Side-chain changes in a minibinder against a Clostridium DUF4351 protein

The target was a DUF4351 domain-containing protein from Clostridium.

Target sequence: MKNLNGDEKLEYLREKISKGKSLTSEDILALTLIPLMSGKESSSDRSLKSITLAEKIPESNEKLQCLTLLYALLDKFGDEKAKSKFKEVISMTEIGKMIRDEALKEGIQEGIKEGKKEGKAEGKSEMLIKLLIKKFKSVPEEYKERIRKLPEETIDVIATDIFEIDKAEEIEKYF

Starting binder sequence: SEEEKIVEIVKEVLSERDPEEAKEIFKIVLRRYKDQKDLVEKLKEMLKGLGIVVDDIDEEELEKILNQ

In silico complex, binder last:
Amino acid sequence: MKNLNGDEKLEYLREKISKGKSLTSEDILALTLIPLMSGKESSSDRSLKSITLAEKIPESNEKLQCLTLLYALLDKFGDEKAKSKFKEVISMTEIGKMIRDEALKEGIQEGIKEGKKEGKAEGKSEMLIKLLIKKFKSVPEEYKERIRKLPEETIDVIATDIFEIDKAEEIEKYF
Amino acid sequence: SEEEKIVEIVKEVLSERDPEEAKEIFKIVLRRYKDQKDLVEKLKEMLKGLGIVVDDIDEEELEKILNQ
Repeated sequence: MKNLNGDEKLEYLREKISKGKSLTSEDILALTLIPLMSGKESSSDRSLKSITLAEKIPESNEKLQCLTLLYALLDKFGDEKAKSKFKEVISMTEIGKMIRDEALKEGIQEGIKEGKKEGKAEGKSEMLIKLLIKKFKSVPEEYKERIRKLPEETIDVIATDIFEIDKAEEIEKYF
Repeated sequence: SEEEKIVEIVKEVLSERDPEEAKEIFKIVLRRYKDQKDLVEKLKEMLKGLGIVVDDIDEEELEKILNQ
């Protein structure tokens, strides 16, 4: 039975990208799944290499597809180094902004479903506060306290609307 | 074909994994290929061949993926 070698796939893709060639759907999938493949390097190191290589893809639909899939995988399986590196990469591009907005919406909905099973609104409120800090760089402590007291349903609404909120003060309308 | 290579890559990544981990990886992959109905069917068939039951996937999320 053949095991995929992540180190070999990395080298193949690195060469293809360095030559400016378009990536196939197979190439994109392989690049995003390299952290989960076998190889000499750790999953963490392969993750960092995959992110670095994906950054070098010319701006394209292929790059968008790759970064979107990497985000989803890193959200579930990535360590702090990989997540931090990925946030750095996506913060610098228009494609990265789109990916953050889409993945944020999906991650919040998944967290809500898990929270309902566990019955813990506290996890949702803390996640929302973290997201607001990322978007607005700071959130007044008063708002953090009020968010922690909000009903779960209201937290869901704010999280869904986060892409339409331009200033932290607009959160007042949900209190 | 490219579709067959995609299925083979996913199969290799999912093989011998914890079933719950495999389901999460599968959902992520399926989300990417939602508009390619033939490929989606091939991926579902592959998952069944690995003995992994799709019933444990969130039906609401799966419907969203497949119907968008």

All structures and outcomes here were computed, so better and worse refer to predictions and not to measured affinities.

Trial 1 changed binder lysine 5 to arginine and arginine 31 to asparagine. Lys5, in the first helix, lay against target Glu26, while Arg31, in the second, formed a salt bridge with target Glu106. The modelled interface improved, and this variant became the parent. Arg5 gained a salt bridge to target Glu26, and Asn31 had no steady partner. The new charge pair may have helped, but neither change was tried alone.

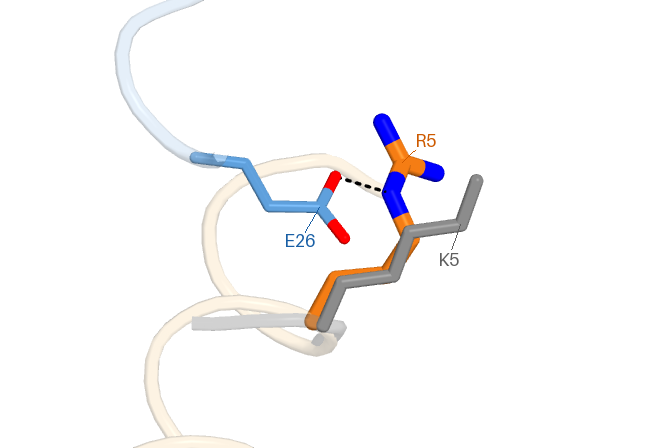
Lysine 5 to arginine beside target Glu26, with the old side chain gray, the new one orange and the target blue. Each close-up shows one of several predicted models, with close polar atoms joined by dashes; only those that persist from model to model count as bonds in the text.

Trial 2 changed glutamate 4 to aspartate and glutamate 12 to glutamine, both in the first helix. Glu4 had no lasting target contact, and Glu12 touched target Leu4. Predicted binding was unchanged, and the parent stayed. Asp4 remained free and Gln12 still met target Leu4.

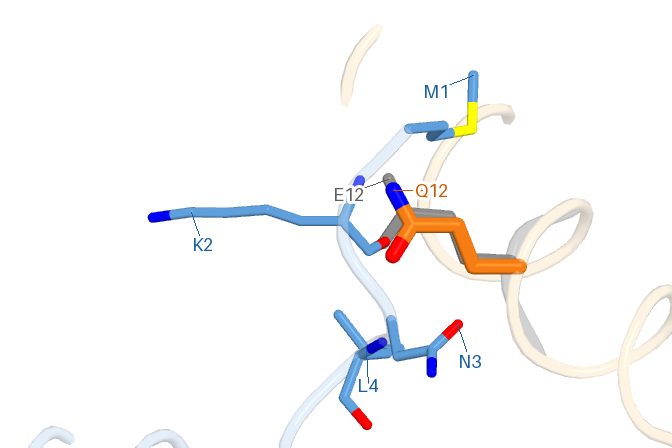
Glutamate 12 to glutamine near target Met1, Lys2, Asn3 and Leu4.

Trial 3 changed only glutamate 12 to glutamine, at the contact with target Leu4. The variant came out level in the prediction and was not kept. The contact persisted, suggesting that it did not need the negative charge.

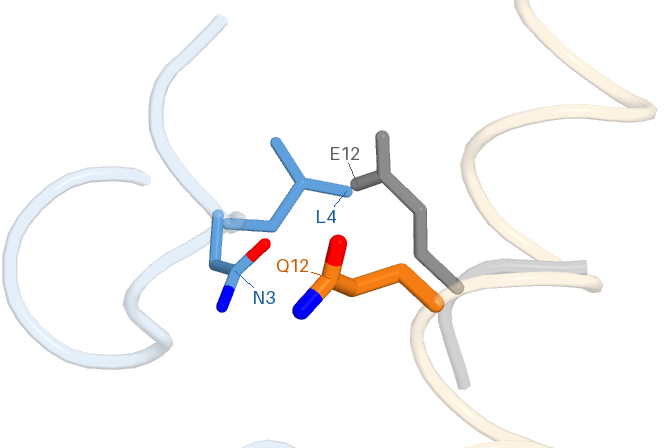
Glutamate 12 to glutamine beside target Asn3 and Leu4.

Trial 4 changed isoleucine 9 to phenylalanine, where the first helix met target Leu4, Glu26 and Leu29. The variant was predicted to bind worse and was dropped. On the target, the ring kept Leu4 and Leu29, left Glu26, and reached Ala30, Leu33 and Met37. Despite that wider reach, the compact isoleucine probably fitted better.

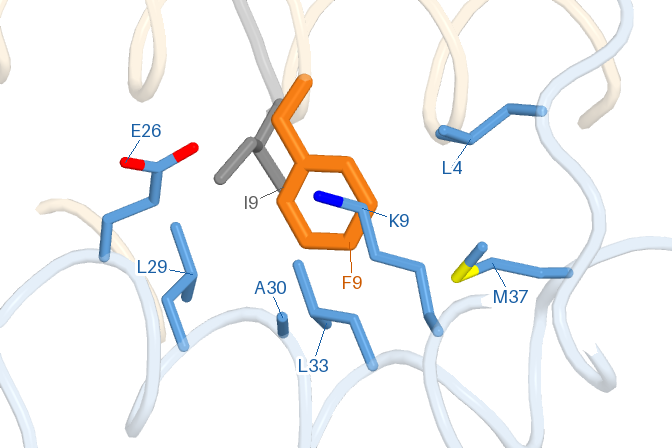
Isoleucine 9 to phenylalanine among target Leu4, Glu26, Leu29, Ala30, Leu33 and Met37.

Trial 5 changed isoleucine 25 to tyrosine in the second helix, where Ile25 rested on target Leu36 and Phe77. The modelled interface deteriorated sharply, and the parent stayed. The binder could not be placed reliably, perhaps because this nonpolar patch could not accommodate a bulky ring with a hydroxyl.

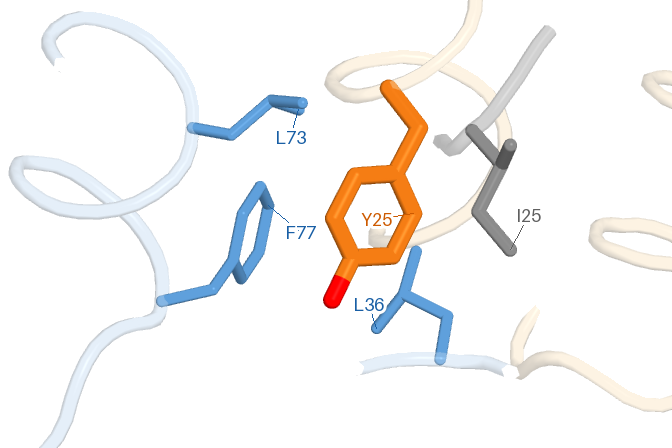
Isoleucine 25 to tyrosine near target Leu36, Leu73 and Phe77.

Trial 6 changed glutamate 21 to phenylalanine in the second helix, where Glu21 touched target Phe77. The variant came out ahead in the prediction and became the parent. Phe21 covered target Leu36 as well as Phe77, and binder Ile25 gained contact with target Leu73 and Lys76. An aromatic ring likely suited this hydrophobic surface better than a carboxylate, which is costly to remove from water.

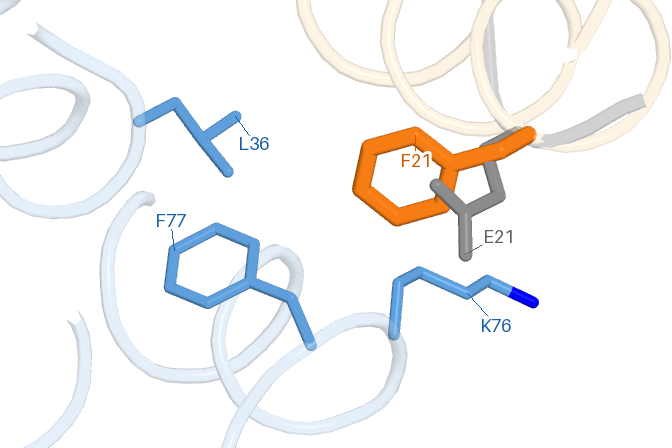
Glutamate 21 to phenylalanine near target Leu36, Lys76 and Phe77, with the old binder superimposed on the new pose.

Trial 7 changed arginine 32 to leucine. Arg32, in the second helix, hydrogen-bonded to target Gln65 and lay against target Ile28 and Leu69. Predicted binding was reduced, so the change was dropped. Leu32 touched the same residues and target Leu29, but the hydrogen bond vanished, the binder shifted, and its Arg17 stopped packing against target Leu36. Arginine's polar tip may have helped to position the binder.

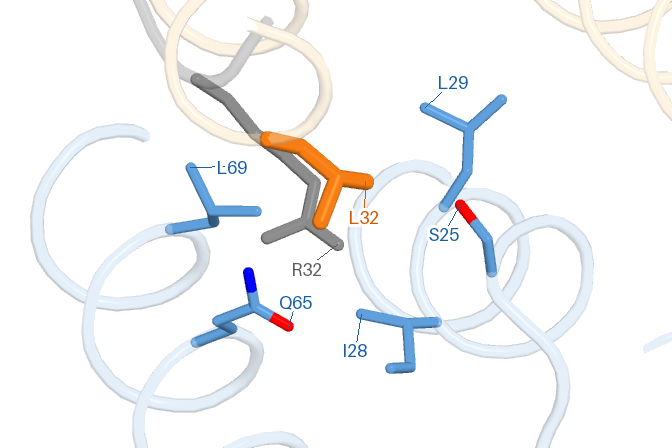
Arginine 32 to leucine among target Ser25, Ile28, Leu29, Gln65 and Leu69.

Trial 8 changed isoleucine 65 to valine, at a fourth-helix position with no steady target contact. Predicted binding was unchanged, and the parent stayed. Val65 was also away from the interface, which probably explains the indifference.

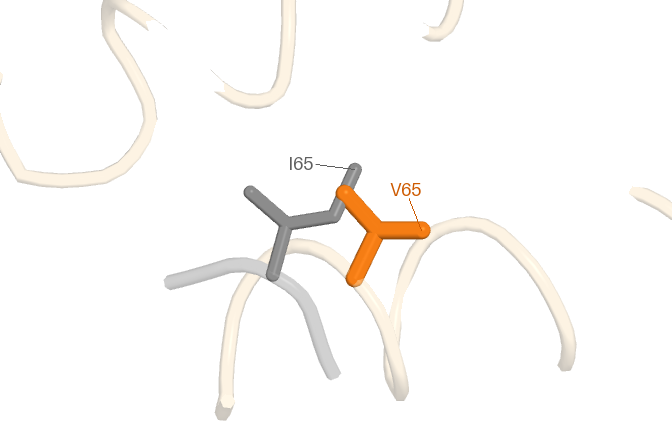
Isoleucine 65 to valine, with no target residue near enough to draw.

Trial 9 changed tyrosine 33 to alanine in the second helix. Tyr33 hydrogen-bonded to target Ser25 and leaned on target Leu29. The variant came out far behind in the prediction and was discarded. No dependable binding arrangement emerged, plausibly because a methyl group could not fill the space left by the ring.

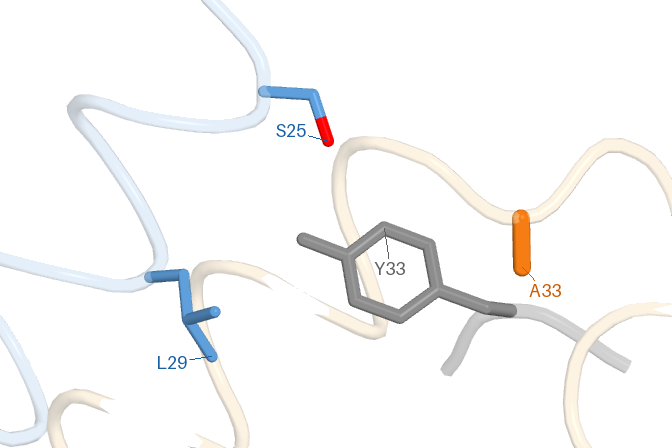
Tyrosine 33 to alanine beside target Ser25 and Leu29, with the variant superimposed on the parent's pose.

Trial 10 changed glutamate 2 to asparagine in the first helix. Glu2 hydrogen-bonded to target Thr24 and the backbone of target Ser25 and Glu26, despite lying against the like-charged Glu26. Predicted binding was greatly reduced, and the parent stayed. The binder's placement became uncertain. Shorter, neutral asparagine probably could not replace a carboxylate reaching the backbone at the start of a target helix.

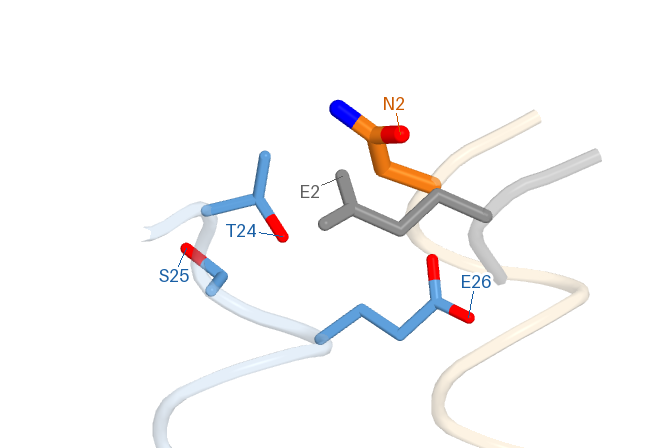
Glutamate 2 to asparagine beside target Thr24, Ser25 and Glu26.

Trial 11 combined glutamate 12 to glutamine with arginine 32 to leucine. In this parent, Glu12 touched target Leu4 and hydrogen-bonded to its backbone, while Arg32 met target Ile28, Gln65 and Leu69. The modelled interface deteriorated, and neither change was kept. Gln12 preserved its contacts, but Leu32 lost target Gln65 and the binder moved. The resemblance to trial 7 pointed to the leucine.

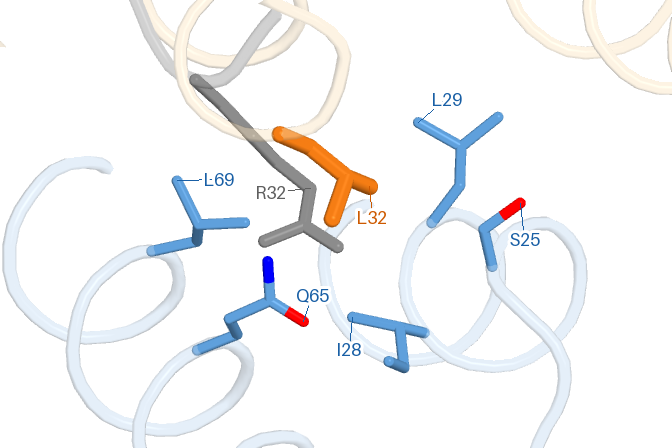
Arginine 32 to leucine near target Ile28, Leu29, Gln65 and Leu69.

Trial 12 paired arginine 32 to leucine with lysine 44 to isoleucine. Arg32 held the hydrogen bond to target Gln65, whereas Lys44, in the third helix, had no regular target partner. The pair was predicted to bind worse and was set aside. Ile44 found no partner either, and the binder again shifted and lost that bond, probably through the leucine.

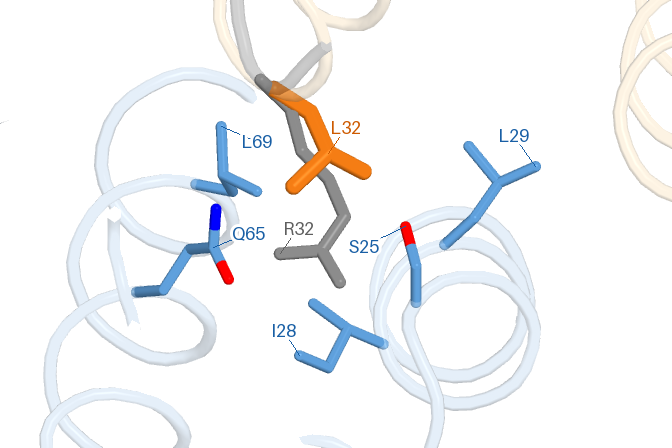
Arginine 32 to leucine near target Ile28, Leu29, Gln65 and Leu69, with the old binder superimposed on the new pose.

Trial 13 changed lysine 11 to phenylalanine and phenylalanine 21 to isoleucine. Lys11, in the first helix, made no steady target contact, and Phe21 covered target Leu36 and Phe77. The variant was predicted to bind far worse and was dropped. Phe11 did not engage the target, Ile21 reached only target Phe77, and the binder moved. Losing the ring at position 21 was a plausible cause, although the changes were not separated.

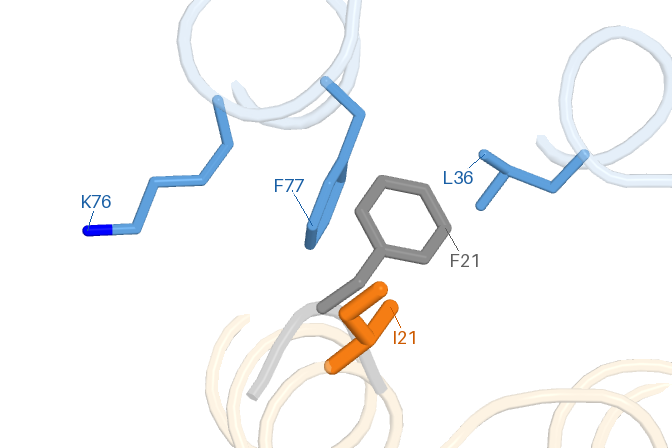
Phenylalanine 21 to isoleucine near target Leu36, Lys76 and Phe77.

Trial 14 changed glutamate 12 to glutamine and asparagine 31 to glutamate. Glu12 engaged target Leu4, and Asn31 had no steady partner. The variant came out behind in the prediction, so the parent stayed. Gln12 kept its contacts and Glu31 formed none. Small packing differences elsewhere did not clearly explain the result.

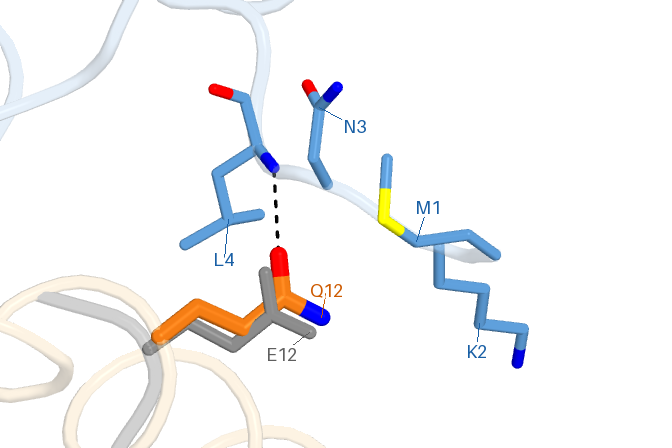
Glutamate 12 to glutamine beside target Met1 through Leu4.

Trial 15 changed valine 13 to phenylalanine, where the first helix sat against target Leu33 and Leu36. The modelled interface deteriorated severely, and valine was retained. The prediction did not settle on a trustworthy pose, possibly because the ring was too large for a snug site.

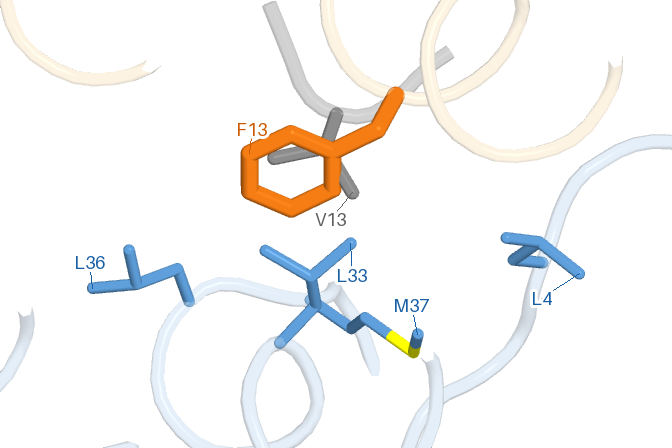
Valine 13 to phenylalanine among target Leu4, Leu33, Leu36 and Met37.

Trial 16 changed glutamate 12 to tyrosine, replacing the residue bonded to the backbone of target Leu4. Predicted binding was greatly reduced, and the parent stayed. The pose was too uncertain to assign contacts. Since glutamine alone had been tolerated, bulk seemed a likelier cause than lost charge.

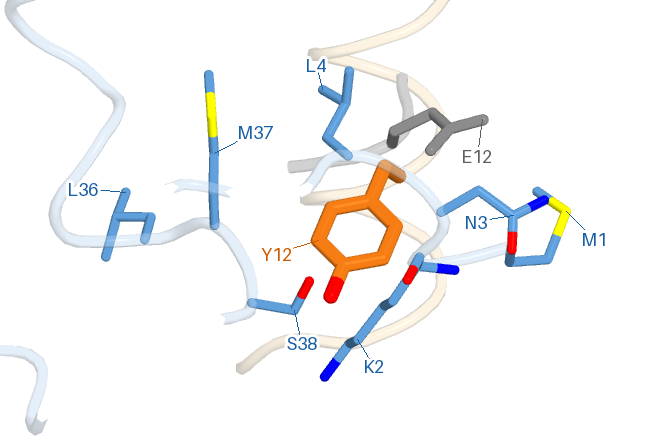
Glutamate 12 to tyrosine near target Asn3, Leu4, Leu36 and Met37, with the variant superimposed on the parent's pose.

Trial 17 changed tyrosine 33 to phenylalanine, removing the hydroxyl from the residue that met target Ser25 and Leu29. Predicted binding was unchanged, and tyrosine was kept. Phe33 touched both residues without the hydrogen bond. Together with the alanine trial, this suggested that the ring mattered more than the hydroxyl.

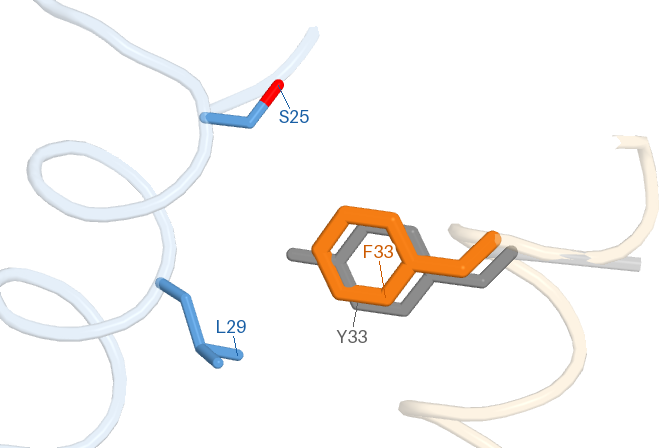
Tyrosine 33 to phenylalanine beside target Ser25 and Leu29.

Trial 18 changed only asparagine 31 to glutamate, where Asn31 had no lasting target contact. Predicted binding was improved, and the change was kept. Glu31 formed a salt bridge with target Lys134, a likely source of the gain. That bridge had been absent alongside Gln12 in trial 14, for reasons the contacts did not reveal, so the benefit may be fragile.

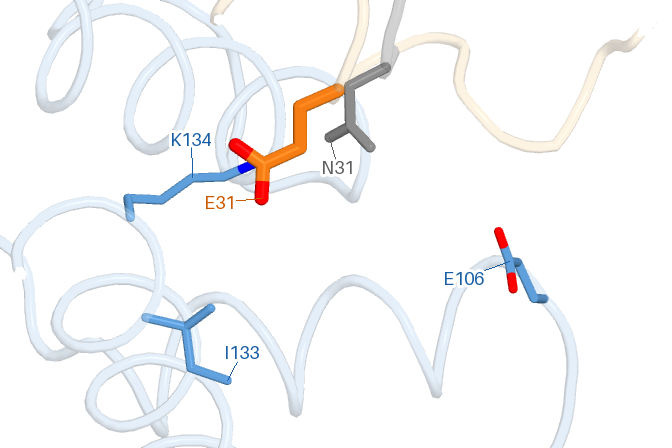
Asparagine 31 to glutamate near target Glu106, Ile133 and Lys134.

The best design came from trial 18 and carried Arg5, Phe21 and Glu31. It was predicted to bind far better than the starting binder, with a confidently modelled interface.

Final binder sequence: SEEERIVEIVKEVLSERDPEFAKEIFKIVLERYKDQKDLVEKLKEMLKGLGIVVDDIDEEELEKILNQ

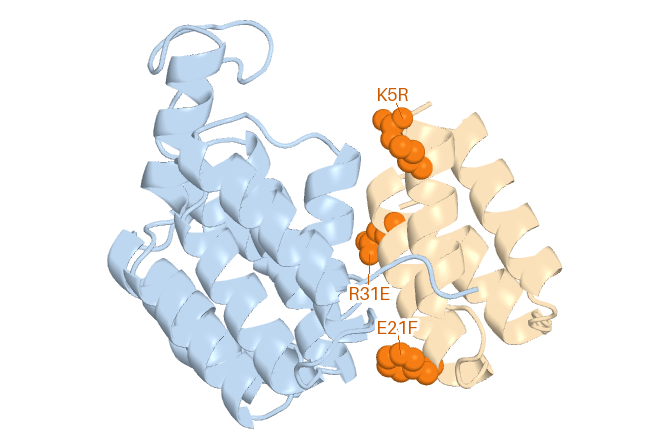
The whole final complex, with the target pale blue, the binder pale orange and side chains that differ from the start as orange spheres.

The predictions favored a binder whose first two helices covered the target's hydrophobic surface around Leu29, Leu33, Leu36, Leu73 and Phe77. That meant compact, branched side chains at binder positions 9, 13 and 25, phenylalanine at 21, and either tyrosine or phenylalanine at 33. Among polar residues, they favored binder Glu2 against the backbone of target Ser25 and Glu26, and arginine at 32, although its hydrogen bond had moved from target Gln65 to Ser25 in the final design. Binder Arg5 and Glu31 paired with target Glu26 and Lys134, respectively, but the first was never isolated and the second depended on context. The predictions argued against aromatic rings at binder positions 9, 12, 13 and 25, asparagine at 2, leucine at 32 and alanine at 33.